Mutating a minibinder against a DUF4325 protein

The starting design was a 94-residue minibinder that laid its third and fourth helices against its target, a DUF4325 domain-containing protein from Acidithiobacillus. All structures and outcomes here came from computation, not from experiment.

Target: MTTSTGIFRVRMRSQFPMATRLNGMDAREYLLSMLREHDVVVLDFENSAPTPSFADECVGRLAQTLGFGSFKSRIRMANVPSPAKPLIKHVVMRRTREVAVP

Starting design: SKELQKTKESYKVAQEAKKEIEEIIKEYSGEKALRKAINVLKKKLALAKKLGLKGLAPLLQVFINAAGGGTAEDIVENLNVFLDFLQSTIDFLQ

Folding the sequences together gives this model.
């Protein structure tokens, strides 16, 4: 019997170009694959801001797929530059409200 | 309020940037369109700094720094997501 456990850190700046919606989609698919193997995934932005379209496609749509509750419990963010924090919050809330609101 | 007015001002500047870049895309393509779009962003960054638009200026810098890896169309997509963010902020503050 095998269960997914542990915390896995993803170095977002080092691993992904954080600039386009296409790259956001690729990053999101990778994060979903890590969530199949780990309880918590840490998105370490390494003090580098994603562009709005990357943030929406990668993080916003990840939250949409997981649902807000699972997103809060399974996704952590680290080293997010202050100017990017409100935007990231916005795309998460927009995408989870779009799913939750009929 | 002062926050509402600054947010509306940021929205107007971002919307003008988007409109100007959309016109560039109609006339130019490839690297030339991208270079012209980046120049629009640089002009709008200078304006945002002059007007004290603290929500807009850092984001425009991010767009400029990231632009070399994309297209002028990618810049328009970024502006679309940001304009949606600003509209939500305006709605909240009203």
């Amino acid at each position: 019997m095998t269960t997914s456990t542990g915390i896995f850190r993803v170095r977002m700046r080092s691993q992904f170009p954080m600039a386009t919606r296409l790259n956001g989609m690729d990053a999101r698919e990778y994060l979903l694959s890590m969530l199949r193997e780990h309880d918590v995934v840490v998105l370490d932005f390494e003090n580098s801001a994603p562009t709005p379209s990357f943030a929406d496609e990668c993080v916003g749509r990840l939250a949409q797929t997981l649902g807000f509750g699972s997103f809060k419990s399974r996704i952590r963010m680290a080293n997010v530059p202050s100017p990017a924090k409100p935007l990231i919050k916005h795309v998460v809330m927009r995408r989870t409200r779009e799913v939750a609101v009929p | 309020s002062k926050e509402l007015q600054k947010t509306k001002e940021s929205y107007k500047v971002a919307q003008e940037a988007k409109k100007e870049i959309e016109e560039i895309i109609k006339e130019y393509s490839g690297e030339k369109a991208l270079r012209k779009a980046i120049n629009v962003l640089k002009k709008k960054l200078a304006l945002a700094k002059k007007l004290g638009l603290k929500g807009l200026a850092p984001l425009l810098q991010v767009f400029i720094n990231a632009a070399g890896g994309g297209t002028a169309e990618d810049i328009v997509e970024n502006l679309n997501v940001f304009l949606d963010f600003l509209q939500s902020t305006i709605d909240f503050l009203q």

The interface centred on the target's T51, P52 and S53, where a loop runs into a helix. The binder's L59, F63 and V81 gathered around P52, and its N78 hydrogen-bonded to T51 and S53. On one side, the binder's D74 and E77 met the target's T20 and R21. On the other, its D84, F85 and S88 faced a target helix carrying P86, L87, H90 and R94. Each trial was compared with the working design, meaning the best one up to that point.

Trial 1 was D84S, which I read as a non-event for predicted binding. On helix 4, the aspartate had formed a hydrogen bond to the target's H90 and a salt bridge with its R94. Serine kept only the former, and the binder's S88 also let go of R94, suggesting that these links to the arginine were dispensable.

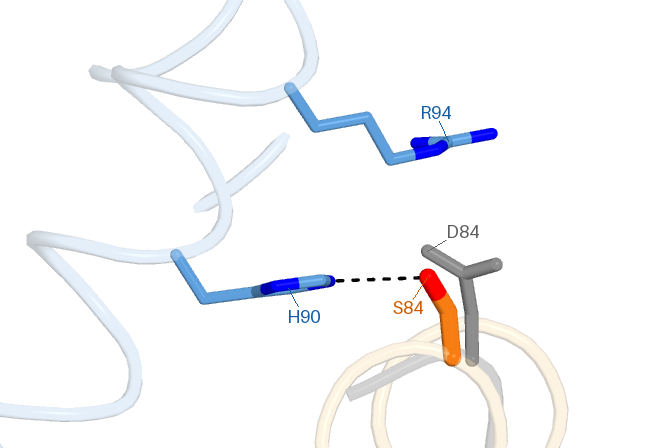
D84S beside the target's H90 and R94, with the old side chain in gray, the new one in orange and target residues in blue. The close-ups each come from a single predicted structure, whose polar contacts are dashed; only those that persist from model to model count as bonds in the text.

Trial 2, N78R, raised a flag for a large predicted affinity loss. Asparagine had bonded to the target's T51 and to both the side chain and backbone of S53. With arginine, the binder could not be placed reliably at all, perhaps because so long a side chain had no room there.

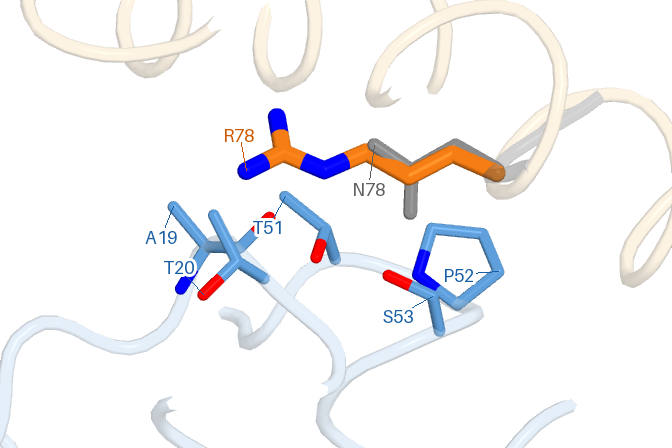
N78R laid onto the earlier design's pose, near the target's T51, P52 and S53.

Under F85Y, in trial 3, predicted binding was preserved. Both rings rested against the target's P86, L87 and H90, and tyrosine's extra hydroxyl found no new partner. The working design kept phenylalanine.

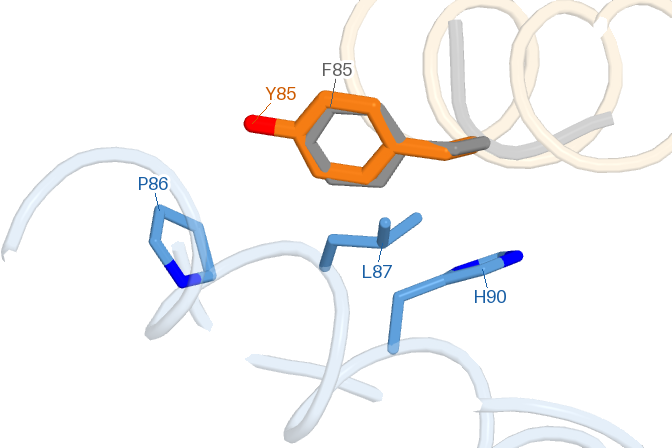
F85Y with the target's P86, L87 and H90.

Trial 4 combined N78Q with F85Y, and the way I see it, the pair was a loss for modelled binding. Glutamine kept asparagine's hydrogen bonds and added packing against the target's S53, while tyrosine touched the same residues as phenylalanine. Since F85Y alone had been neutral, suspicion fell on N78Q or the combination, though the contacts did not explain the drop.

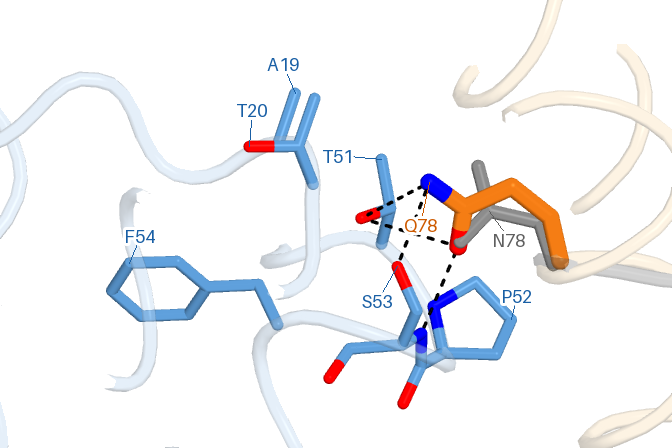
N78Q with the target's A19, T20 and T51 through F54.

The flag on trial 5, F85K, was a predicted affinity loss. Lysine still lay against the target's P86 and H90 but no longer reached L87. Elsewhere, the binder's N78 lost its bond to the target's T51, and its T89 met the target's P102. A broad ring probably covers this largely nonpolar patch better than a thin, charged chain.

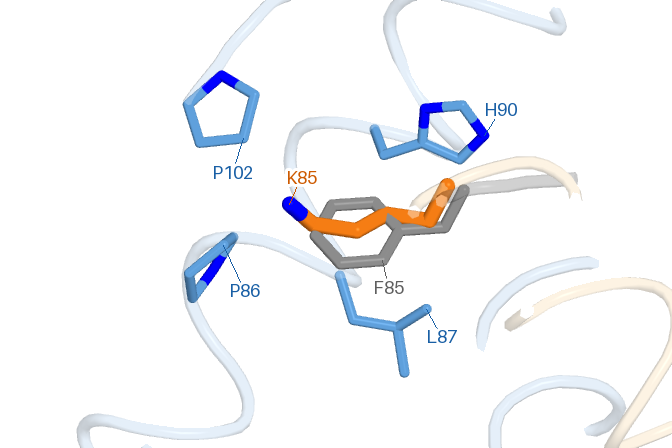
F85K with the target's P86, L87, H90 and P102.

With V62E and E77K together in trial 6, computed binding was severely impaired, and no dependable pose emerged. The valine, on helix 3, had sat against the target's A49 and T51, and the glutamate had paired with its R21. Burying a new charge could have hurt, as could facing arginine with lysine, but the trial did not separate the two.

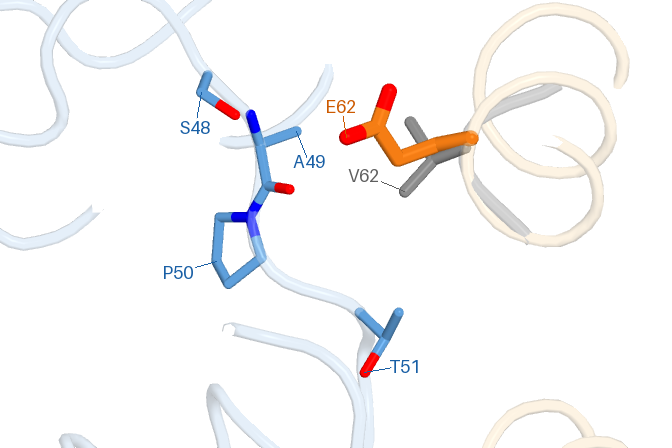
V62E laid onto the earlier design's pose, beside the target's S48 through T51.

Trial 7 was F82R, to my eye a heavy loss for predicted binding. This helix 4 phenylalanine had only grazed the target's P52, yet arginine left the complex without a trustworthy arrangement. A charge here may have disturbed the nonpolar cluster around the proline, or the binder's own packing.

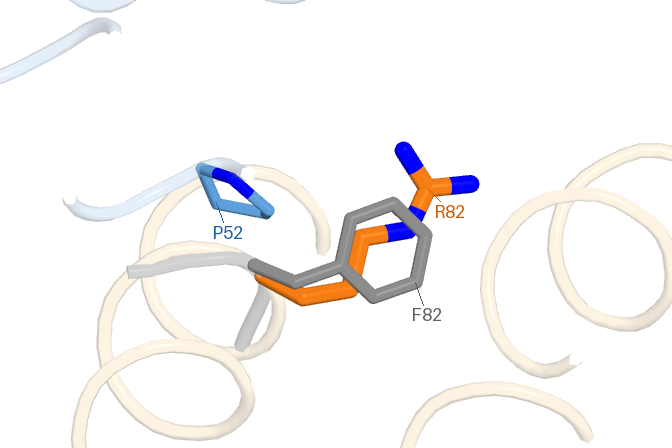
F82R next to the target's P52.

Trial 8, E77D, was flagged as a large predicted affinity gain. Aspartate held the salt bridge with the target's R21 and added contact with its S53, while the binder's P58 slipped off the target's P83. The shorter acid may make the same charge pair with less flexibility, although the contact changes were modest for such an effect. E77D entered the working design.

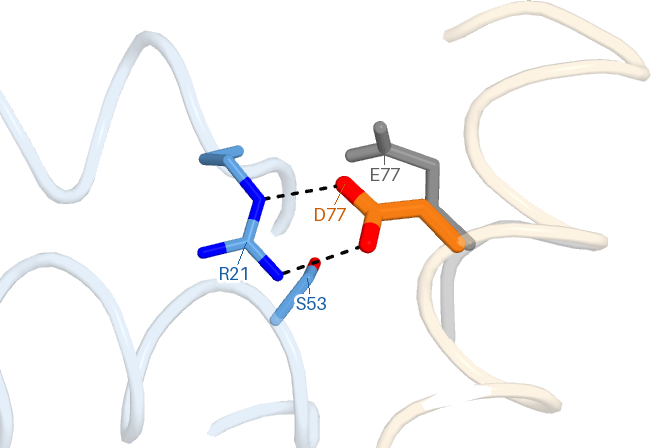
E77D with the target's R21 and S53.

Under P58F, in trial 9, modelled binding improved. The proline on helix 3 had been left without a stable partner, whereas phenylalanine reached the target's A49 and P83, plausibly covering more nonpolar surface. The binder's A66 and N78 also picked up the target's A19, though its D77 lost touch with the target's S53. P58F was carried forward.

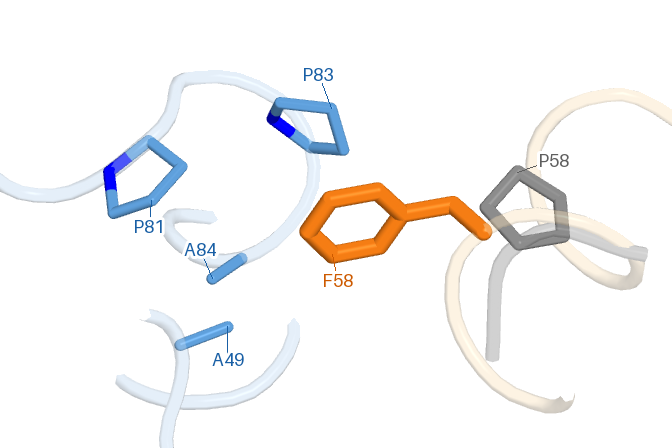
P58F with the target's A49, P81, P83 and A84.

Trial 10 paired N78Q with S88I, which I count as a loss for predicted binding. Glutamine again kept the existing hydrogen bonds. Isoleucine traded serine's bond to the target's R94 for packing against its H90, and the binder's L59 left the target's P52. Neither mutation could be blamed alone.

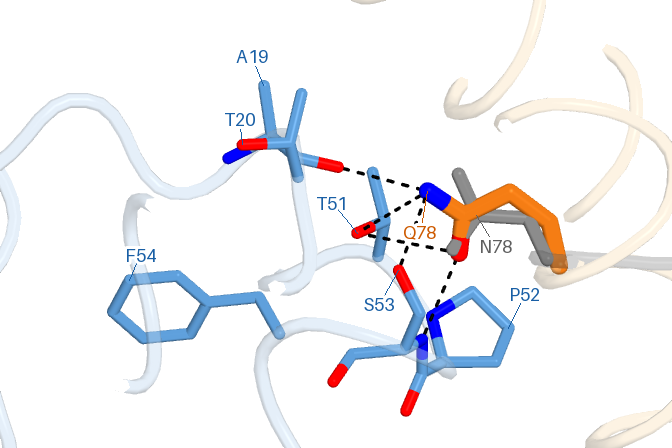
N78Q among the target's A19, T20 and T51 through F54.

For trial 11, F58Y, the flag was a possible no-op for computed affinity. Tyrosine touched the target's A49 and P83 just as phenylalanine had, so the ring appeared to be what mattered. F58 stayed.

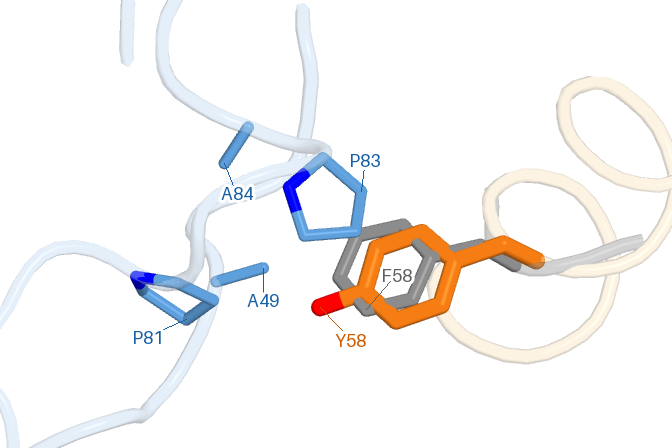
F58Y with the target's A49, P81, P83 and A84.

Predicted binding under F82I, in trial 12, held steady. Isoleucine settled against the target's P52, which phenylalanine had only brushed. The binder's L59 moved from that proline to the target's L87, and its F58 gained the target's A84, while contacts with the target's A19 disappeared. These shifts may have cancelled out, and the working design was unchanged.

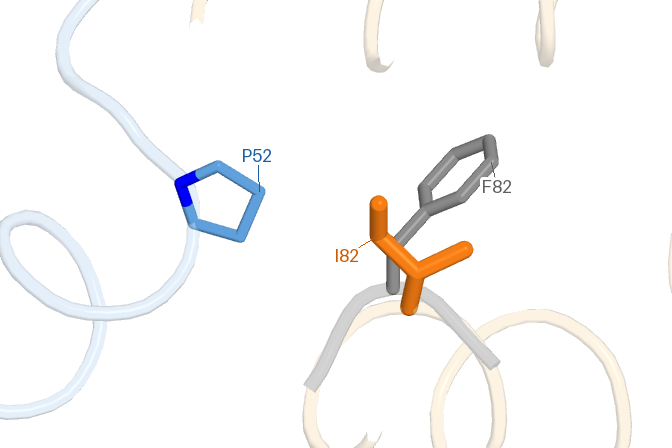
F82I next to the target's P52.

Trial 13 was N78Y, and as I see it, a large loss for modelled binding. Asparagine had been bonding to the target's A19, T51 and S53, but tyrosine gave no convincing placement. As with arginine, the likeliest reading was too much bulk for a confined polar site.

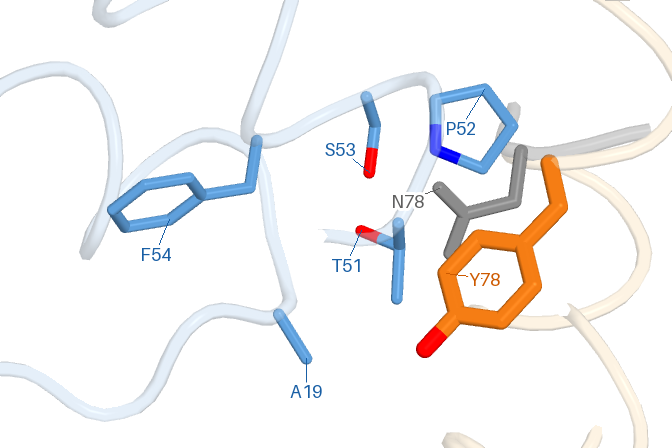
N78Y with the target's A19 and T51 through F54.

Trial 14 brought F63V and F82I together and drew a flag for a predicted affinity gain. Valine, on helix 3, kept phenylalanine's contact with the target's P52, and isoleucine joined it there. The surrounding shifts resembled those of trial 12, and the binder's D77 also regained the target's S53. Because F82I alone had been neutral, F63V made the difference, at least alongside I82. Smaller side chains may have let the proline nestle in better. Both mutations joined the working design.

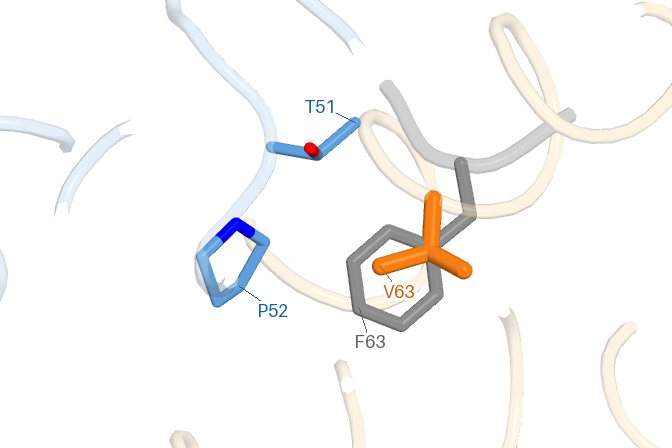
F63V with the target's T51 and P52.

Under N78H, in trial 15, computed binding was preserved. By now asparagine was bonding only to the target's S53. Histidine kept those bonds, reached the backbone of the target's A19 and leaned on its T51. The added contacts brought no clear benefit, so N78 remained.

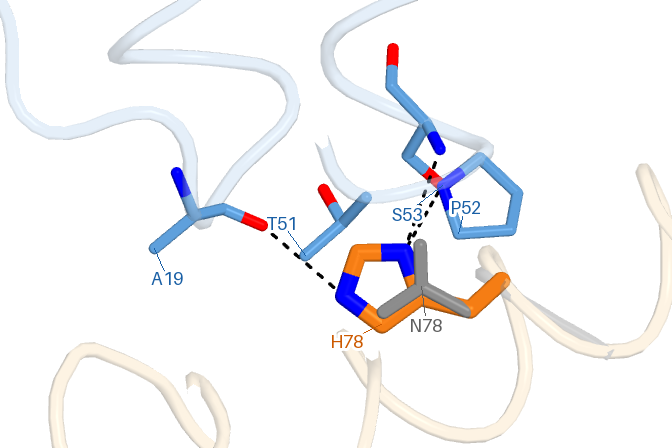
N78H with the target's A19, T51, P52 and S53.

Trial 16 tried A66Y with S88H, which I would call a non-event for predicted binding. On helix 3, alanine had hardly reached the target, while tyrosine lay against its M18, A19 and T51. Histidine gave up serine's bond to the target's R94 for contact with H90 and a bond to the backbone of A100. Neither mutation was kept.

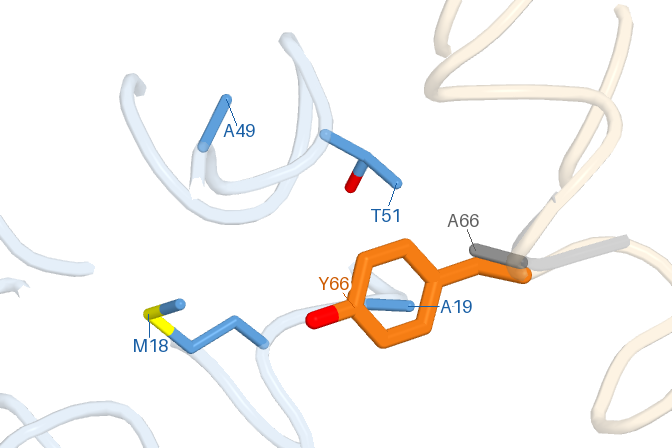
A66Y with the target's M18, A19, A49 and T51.

The flag on trial 17, N78E with S88G, was a possible no-op for modelled affinity. Glutamate kept the bonds to the target's S53 and added one to T51, while glycine dropped the link to its R94. In this pairing even a charged side chain was tolerated at binder position 78, but the working design stayed as it was.

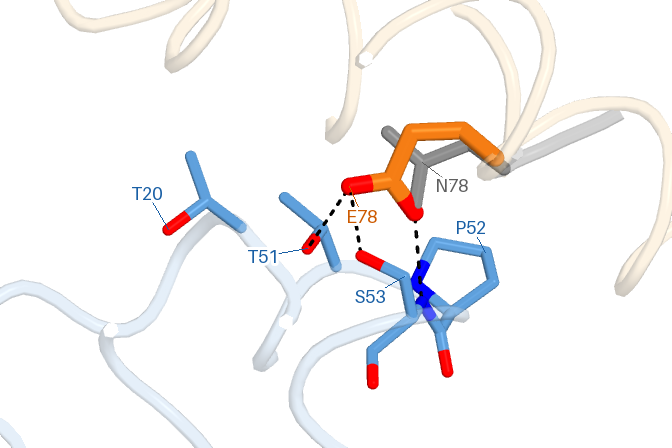
N78E with the target's T20, T51, P52 and S53.

With G69S and N78Q in trial 18, predicted binding was about the same. Serine, like glycine before it on helix 3, only skimmed the target's loop around T20. Glutamine bonded to the target's A19 and T51 as well as S53. Earlier pairs containing N78Q had fared worse, so its effect probably depended on the accompanying mutation or the surrounding design. Neither change was adopted.

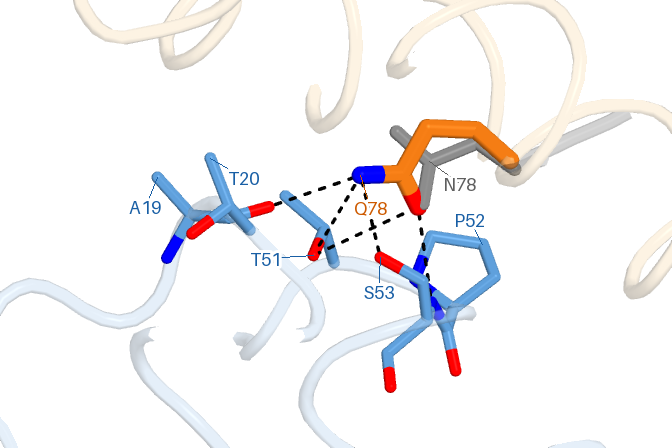
N78Q with the target's A19, T20, T51, P52 and S53.

The best design overall came from trial 14 and carried P58F, F63V, E77D and F82I. It ranked far above the start in predicted binding, and its interface was modelled with confidence.

Final design: SKELQKTKESYKVAQEAKKEIEEIIKEYSGEKALRKAINVLKKKLALAKKLGLKGLAFLLQVVINAAGGGTAEDIVDNLNVILDFLQSTIDFLQ

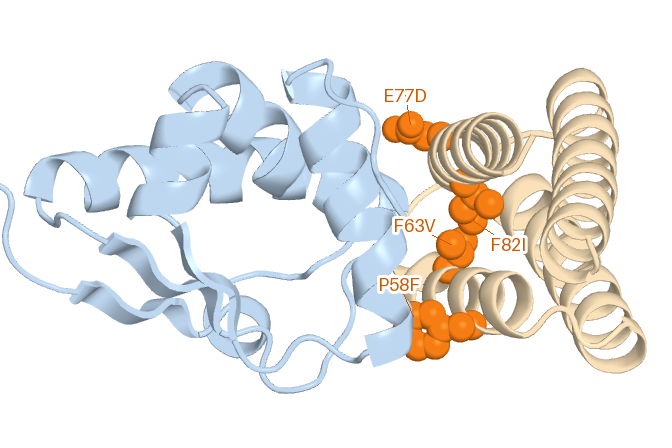
The final complex, with the target in pale blue, the binder in pale orange and the side chains that differ from the start as orange spheres.

The predictions favored a binder that surrounds the target's P52 with compact nonpolar side chains, here V63, V81 and I82. Beside that cluster, they preferred aspartate to glutamate at binder position 77, opposite the target's R21, and a modestly sized hydrogen-bonding residue at 78, facing the target's S53. Asparagine was never bettered there, although histidine matched it. Aromatic rings suited both binder position 58, over the target's A49 and P83, and position 85, over its P86, L87 and H90, with phenylalanine and tyrosine doing about equally well. Polar links to the target's R94 seemed optional, and extra contacts did not reliably help.

On the binder, the predictions argued against arginine or tyrosine at 78, arginine at 82, lysine at 85, and glutamate at 62 combined with lysine at 77. They also urged caution with glutamine at 78, which held level in only one of its pairings.